# Mutations in a nanobody against a Sodalis ANR family transcriptional regulator

The target, an ANR family transcriptional regulator from Sodalis: MKNMKYFIEALLAKTLERNREFAEAAVQWGKAAKQAKSPHNMGWALTRKDYCKSCLRNGWMQRN

The starting nanobody: QVQLVESGGGLVQAGGSLRLSCAASGRTFGLLVMGWYRQAPGKQRELVAAIFSEGTTAYGDFVKGRFTISRGNAKNTVYLQMNSLSVEDTAVYYCAARRVILRRSPSQKAAVKQYWGQGTQVTVSS

In silico complex, binder last:
């Protein structure tokens, strides 16, 4: 695996996102973006970060 | 909490092999990544190998196929098989683990937790 640090942070971010923990997922996608060495991975991580922030603004993270 | 205990370090001749072990205990449910870091004197701590909960493995570029990370029967133990060791591999090797804490109530906050072992010395003599 070429960029292990990126993939670890991205895995953590994806796990949080799948569980609708959008606030912490956005934080983790930001961390993944900081570890990215390629524009593709950085762009993807920033896109997922923005998606998670959008979900927060729309109130999708409410849990009962 | 999670406790990580390393073993298997020691002194070895260049070209030799060592097997490191890391046992996790305590609240080990939900550990997503376990792995090994190392730190030589005067250098930054660097990621050596990781194993993900679904079994995927990853290695630092300096490993060059010499090391293999694996998981034990109970999945709370990871191993690092280190072959073809050289003086440059001399370092303290730390076990590490990461878990995701999910919110269970509105007053709680999700988090990512990182856990570290105390480290085990690996010394490679020429």
């Amino acid at each position: 695996m070429k960029n292990m640090k990126y993939f670890i942070e991205a895995l953590l971010a994806k796990t949080l996102e799948r569980n609708r923990e959008f606030a912490e997922a956005a934080v983790q996608w930001g961390k993944a973006a900081k570890q990215a060495k390629s524009p593709h991975n950085m762009g993807w991580a920033l896109t997922r970060k923005d998606y998670c922030k959008s979900c927060l603004r729309n109130g999708w993270m409410q849990r009962n | 909490q999670v406790q990580l205990v390393e073993s298997g370090g020691g002194l070895v001749q260049a070209g030799g092999s060592l097997r490191l072990s890391c046992a996790a205990s305590g609240r080990t449910f939900g550990l997503l990544v376990m792995g090994w870091y190392r730190q030589a004197p005067g250098k930054q701590r660097e990621l050596v190998a990781a194993i993900f909960s679904e079994g995927t493995t990853a290695y630092g570029d300096f490993v060059k196929g010499r090391f293999t990370i694996s998981r034990g029967n109970a999945k709370n133990t990871v191993y690092l098989q280190m072959n073809s060791l050289s003086v440059e591999d001399t370092a303290v090797y730390y076990c590490a683990a990461r878990r995701v804490i999910l919110r269970r109530s509105p007053s709680q906050k999700a988090a990512v937790k990182q856990y570290w072992g105390q480290g085990t010395q690996v010394t490679v003599s020429s």

Residues are numbered sequentially along each chain, not by an antibody scheme. All structures and binding outcomes here are computed, and none has been tested by experiment.

The site is mostly helical. Target residues M4, I8, L11, L12 and L16 form a hydrophobic stripe, with acidic E9 alongside and E21 in a loop beyond. The starting binder meets the stripe with framework L47, CDR1 L32, CDR2 F52 and A58, and CDR3 V100 and V112. Its R98 and R103 form salt bridges with E9 and E21, respectively.

## Y to I at position 59, V to Y at position 112

This double variant gives a large loss of predicted affinity against the starting design. Binder Y59 originally grazes target M4, while V112 rests against L12 and Q28. Afterward, the binder cannot be placed reliably. Tyrosine may be too bulky at 112, but the two effects cannot be separated.

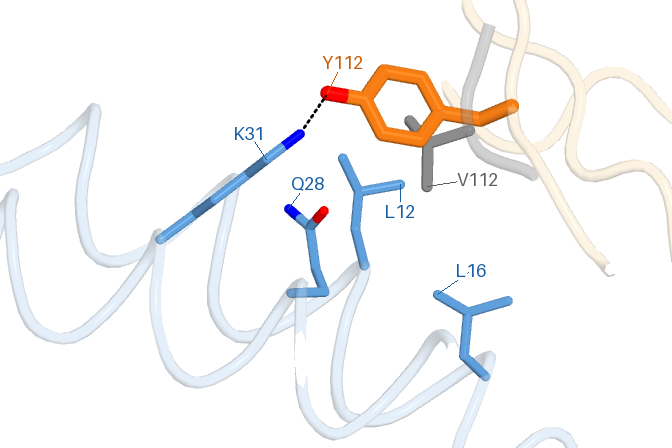
V to Y at position 112, with the old side chain gray, the new one orange, and target L12, L16, Q28 and K31 blue. Only one of the repeated predictions is pictured each time, with dashes for its possible hydrogen bonds; the text follows the consensus of the predictions, so the two can differ.

## L to E at position 102

In this binder, L to E at position 102 sharply reduces predicted binding. The CDR3 leucine lies against target N19 and E21, whereas the variant has no dependable pose. A negative charge so near E21 is plausibly repelled.

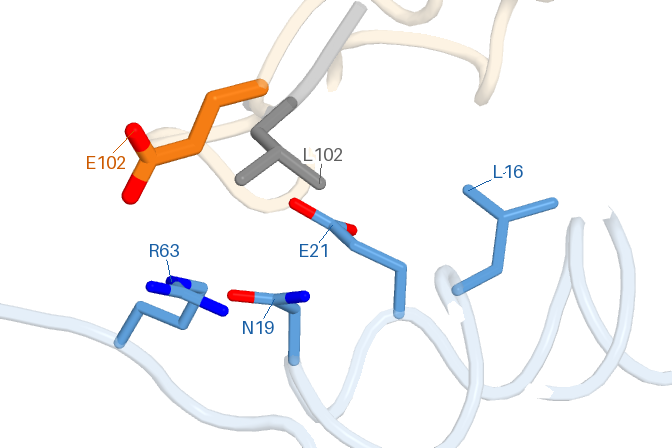
L to E at position 102, overlaid on the earlier pose, with target L16, N19, E21 and R63.

## R to V at position 103

The binder is changed from R to V at position 103, and the predicted outcome is a steep decline in binding. R103 holds target E21 through a salt bridge and a backbone hydrogen bond. Valine cannot pair with the charge, which may explain why the variant's placement is uncertain.

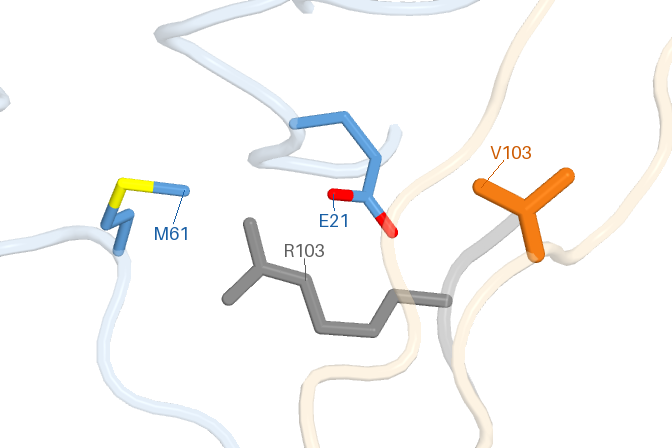
R to V at position 103, overlaid on the earlier pose, with target E21 and M61.

## L to Y at position 102

Compared with the start, still the best design so far, L to Y at position 102 produces looser predicted binding. No reliable arrangement replaces leucine's packing against target N19 and E21. Tyrosine costs less than glutamate, but both results suggest a preference for a moderately sized nonpolar side chain.

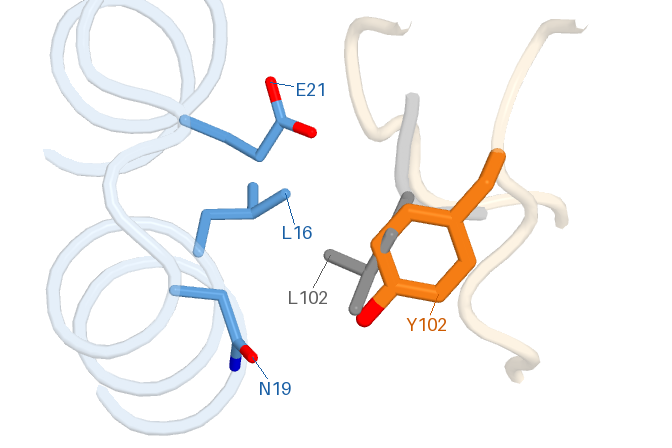
L to Y at position 102, overlaid on the earlier pose, with target L16, N19 and E21.

## K to Y at position 109

With K to Y at position 109, the binder's modelled hold on the target loosens. K109, in CDR3, has no consistent target contact, and the variant's pose is unresolved, so contacts do not explain the loss.

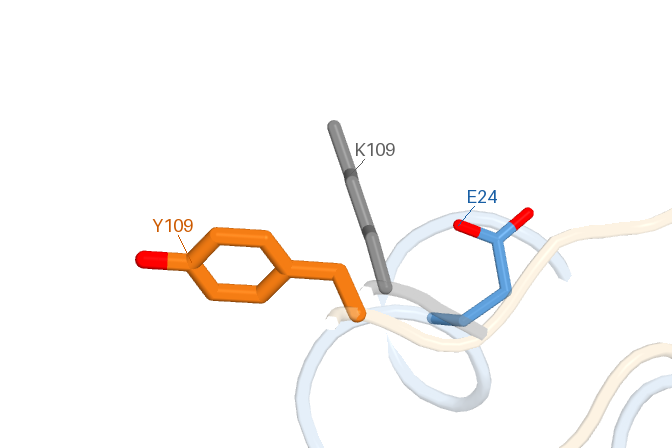
K to Y at position 109, with target E24.

## A to G at position 58

The variant with A to G at position 58 is expected to bind much more strongly than the start, and becomes the best design so far. In CDR2, A58 presses against target M4, whereas G58 only brushes M1 and M4. Its neighbours gain packing: binder A50 with target M4, F52 with F7, and T56 with M1. Removing the methyl group may let CDR2 settle closer to the helix, through extra room or greater backbone freedom.

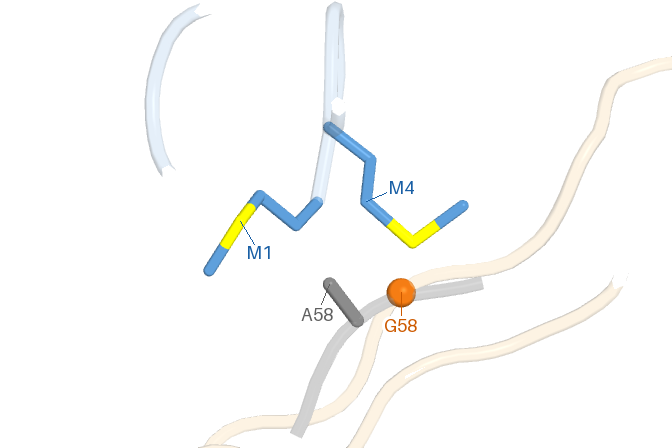
A to G at position 58, with target M1 and M4.

## R to F at position 98, V to L at position 100

Made on the G58 design, this variant shows a large loss of predicted affinity. Binder position 98 still meets target I8 and L12, and position 100 still meets T15 and L16. Elsewhere, binder A50, T56 and L102 lose their packing with M4, M1 and E21, respectively. The new shapes may shift the binder, and phenylalanine removes a positive charge near target E9, but neither mutation can be blamed alone.

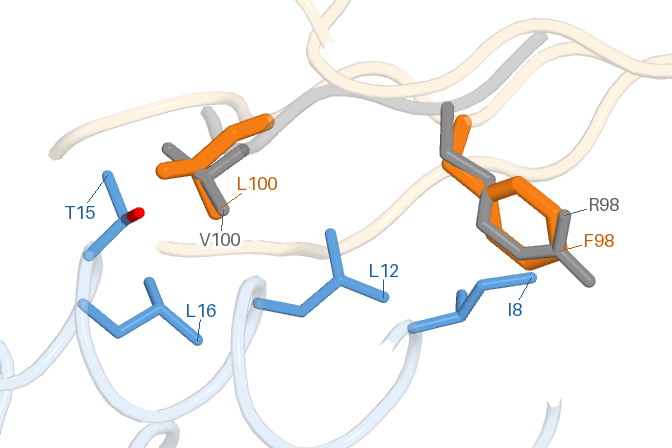
R to F at position 98 and V to L at position 100, with target I8, L12, T15 and L16.

## A to R at position 50

In this binder, A to R at position 50 greatly reduces predicted binding. The small CDR2 alanine sits against target M4, and with arginine no trustworthy pose emerges. A long, charged side chain probably fits poorly into this close hydrophobic contact.

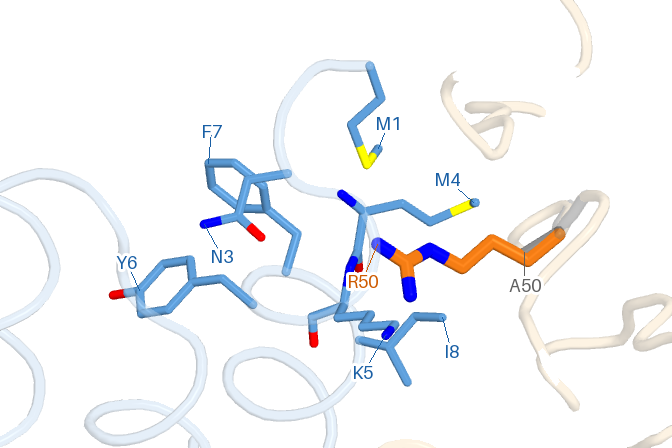
A to R at position 50, overlaid on the earlier pose, with target M1, N3, M4, K5, Y6, F7 and I8.

## G to F at position 58

The binder is changed from G to F at position 58, and predicted binding declines sharply. Where glycine skims target M1 and M4, phenylalanine reaches M4, F7, I8 and L11, and binder L32 gains contact with L12. However, binder V33 loses I8, A50 loses M4, and F52 loses M1. The ring appears to pack at its neighbours' expense: a well-connected side chain need not make a better interface.

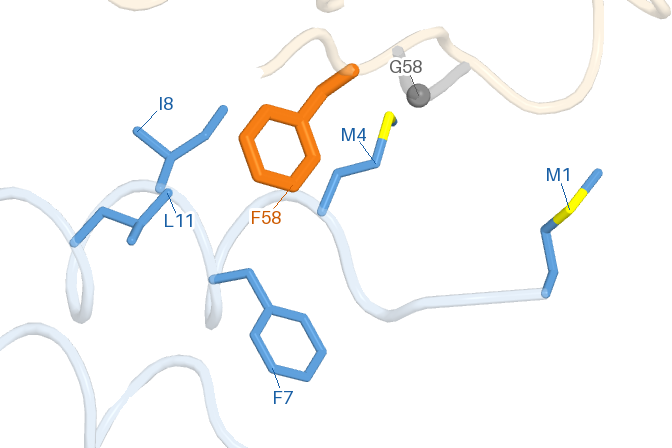
G to F at position 58, with target M1, M4, F7, I8 and L11.

## G to N at position 58, Q to T at position 114

Compared with the best design so far, this pair produces far looser predicted binding. Beforehand, binder G58 lightly touches target M1 and M4, and CDR3 Q114 has no stable target partner. The variant cannot be positioned with confidence. Polar asparagine may crowd the methionines, although its effect is not isolated.

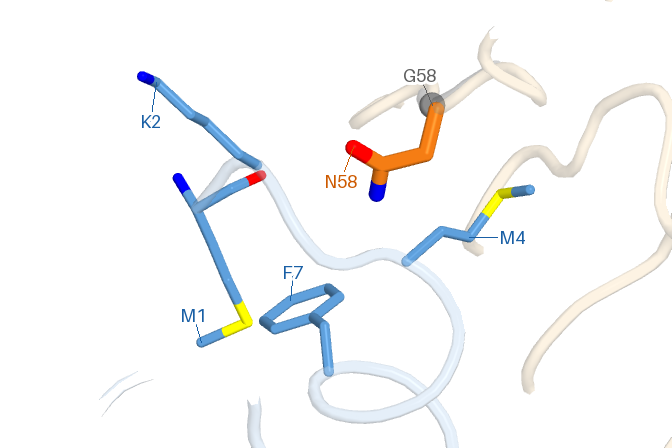
G to N at position 58, with target M1, K2, M4 and F7.

## R to G at position 98, V to L at position 100

With these two mutations, the binder's predicted hold loosens greatly. Packing of R98 against target I8 and L12, and of V100 against T15 and L16, gives way to an uncertain pose. Glycine removes arginine's reach and charge. Yet both variants at 98 also carry L100, so the leucine could be responsible as well.

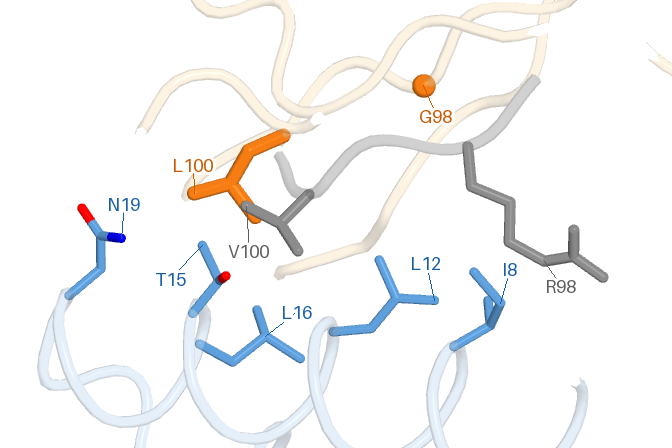
R to G at position 98 and V to L at position 100, with target I8, L12, T15, L16 and N19.

## G to F at position 58, K to Y at position 113

This variant is expected to bind more weakly than the best design so far. Binder F58 again reaches target M4, F7, I8 and L11, with the same gains and losses elsewhere. The penalty is smaller than for F58 alone, suggesting some compensation from Y113. Contacts do not explain this, since neither side chain at 113 steadily touches the target.

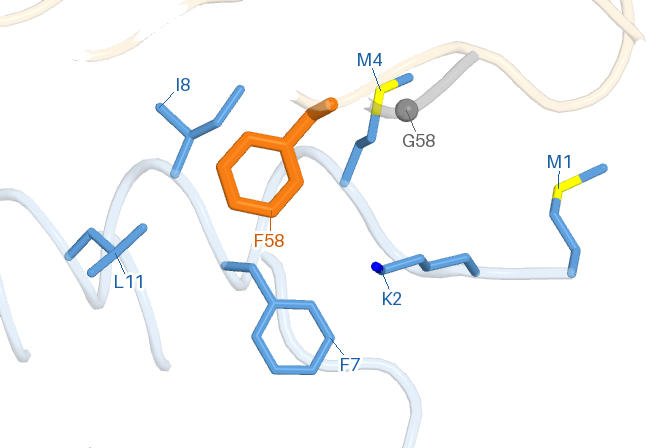
G to F at position 58, with target M1, K2, M4, F7, I8 and L11.

## V to Q at position 100

The variant with V to Q at position 100 suffers a large loss of predicted affinity. Valine nestles against target T15 and L16, while glutamine leaves the complex poorly defined. A longer, polar side chain is probably a poor match for this largely nonpolar patch.

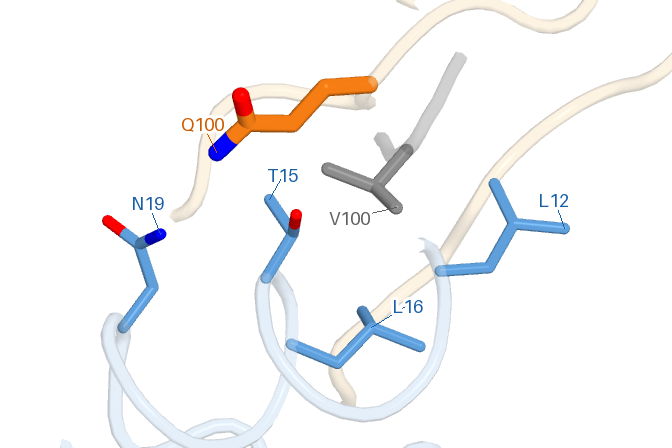
V to Q at position 100, overlaid on the earlier pose, with target L12, T15, L16 and N19.

## G to L at position 58

In this binder, G to L at position 58 strongly reduces predicted binding. Leucine turns glycine's light touch into packing with target M1, M4 and I8, but binder V33, A50 and F52 lose the same contacts as with phenylalanine. This shared pattern suggests that bulk itself is the problem.

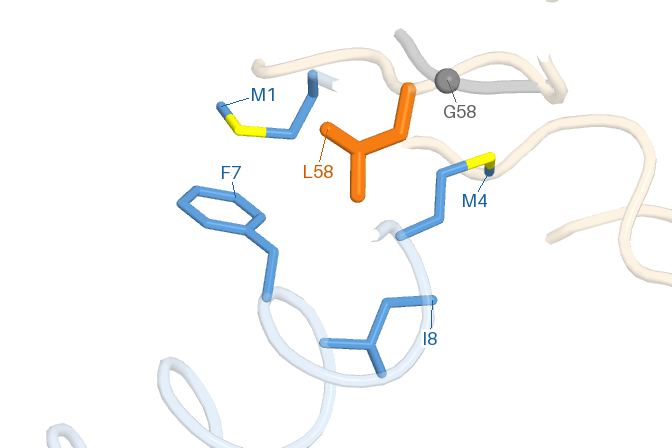
G to L at position 58, with target M1, M4, F7 and I8.

## T to F at position 57, Y to L at position 59

Both residues flanking binder G58 are changed, and the predicted outcome is essentially no change in binding. Position 57 goes from grazing target M1 to forming a backbone-to-backbone hydrogen bond with it, while position 59 stays at the fringe of M4. Binder A50 loses its packing with M4, perhaps offsetting the new bond. Neither mutation is kept.

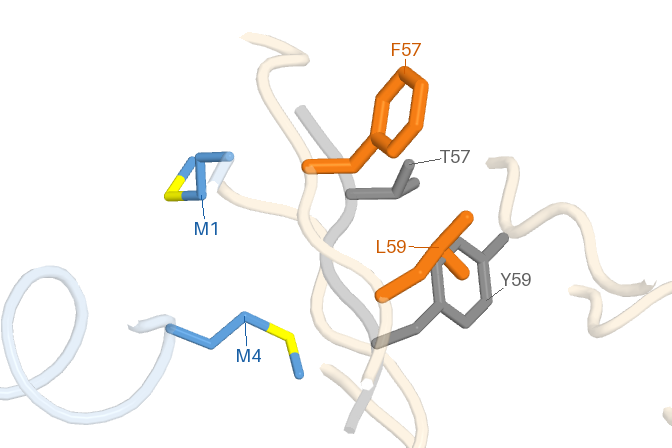
T to F at position 57 and Y to L at position 59, with target M1 and M4.

## L to I at position 31

Compared with the best design so far, L to I at position 31 produces tighter predicted binding and is carried forward with G58. Neither side chain consistently touches the target. Adjacent binder L32 gains packing with target L12, while R98 loses packing with I8, and L102 and R103 with E21. Isoleucine branches closer to the backbone and may adjust CDR1, but these mixed changes do not clearly explain the gain.

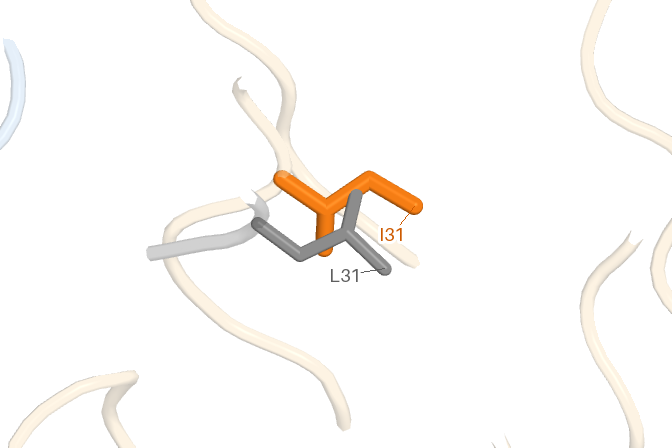
L to I at position 31, with no target residue close enough to draw.

## F to D at position 29, Q to T at position 114

With these two mutations, the binder's predicted hold tightens, and both join the best design so far. Neither position has a lasting target contact before or after, although binder R98 regains its packing with target I8. An indirect effect on CDR1 or CDR3 is possible, and neither mutation can take the credit alone.

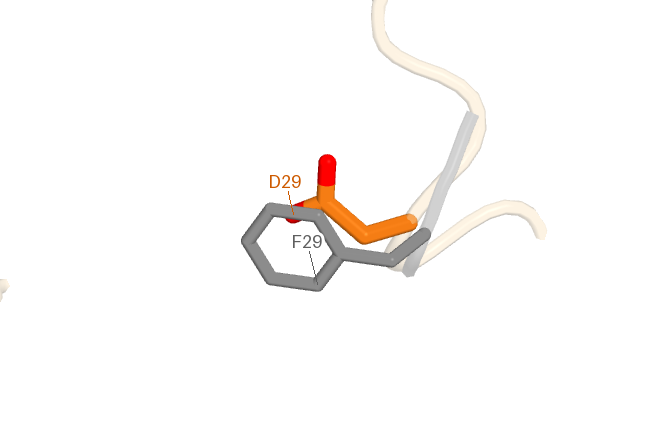
F to D at position 29, with no target residue close enough to draw.

## F to L at position 52

The variant with F to L at position 52 is expected to bind about as well as the best design so far, and is not kept. Phenylalanine covers target M1, F7, I8 and L11, whereas leucine meets M4 and L11, and binder R98 loses I8. This CDR2 position seems to tolerate either hydrophobic shape.

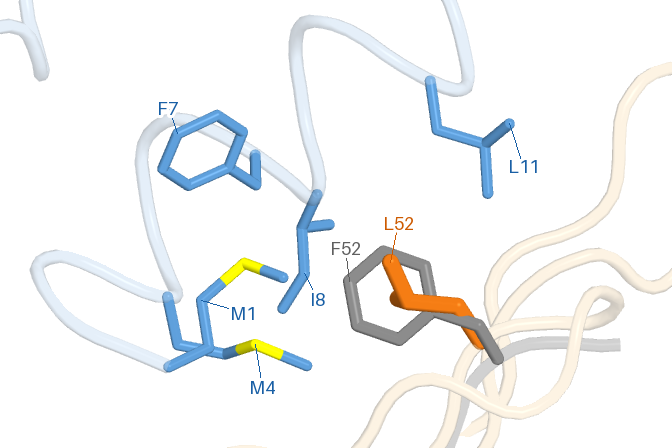
F to L at position 52, with target M1, M4, F7, I8 and L11.

## The best design and what the target favors

The best design overall: QVQLVESGGGLVQAGGSLRLSCAASGRTDGILVMGWYRQAPGKQRELVAAIFSEGTTGYGDFVKGRFTISRGNAKNTVYLQMNSLSVEDTAVYYCAARRVILRRSPSQKAAVKTYWGQGTQVTVSS

It carries F to D at position 29, L to I at position 31, A to G at position 58 and Q to T at position 114. Its predicted binding is far stronger than that of the start, and its interface is modelled with confidence.

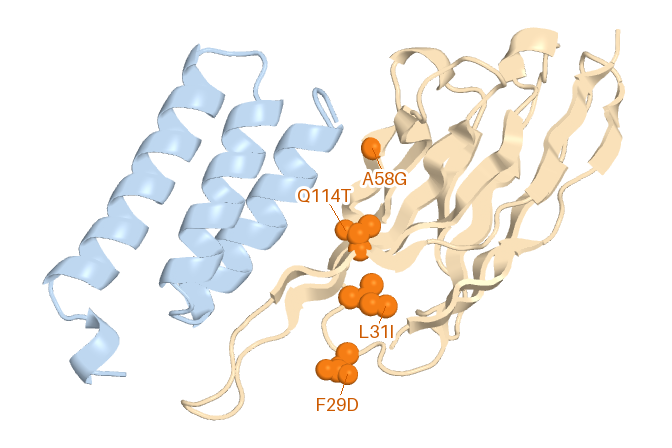
The whole final complex, with the target pale blue, the binder pale orange, and side chains that differ from the start as orange spheres.

The predictions favor nonpolar packing along the target's helical stripe. Binder L47 and A50 meet target M4, V33 meets I8, F52 spans M1, F7, I8 and L11, and L32 and V100 continue the cover toward L16. Binder R98 and R103 supply positive charge opposite E9 and E21, while L102, A110 and V112 rest against N19, E21 and Q28, respectively.

The clearest predicted preference is for glycine at binder position 58, apparently leaving room for its neighbours to pack. The models also favor a small residue at 50, phenylalanine or leucine at 52, valine at 100, leucine at 102 and arginine at 103. Outside the direct contacts, they favor I31, K109 and the pairing of D29 with T114. They argue against bulk at 58, arginine at 50, glutamine at 100, an acidic or aromatic residue at 102, and giving up the positive charge that faces target E21.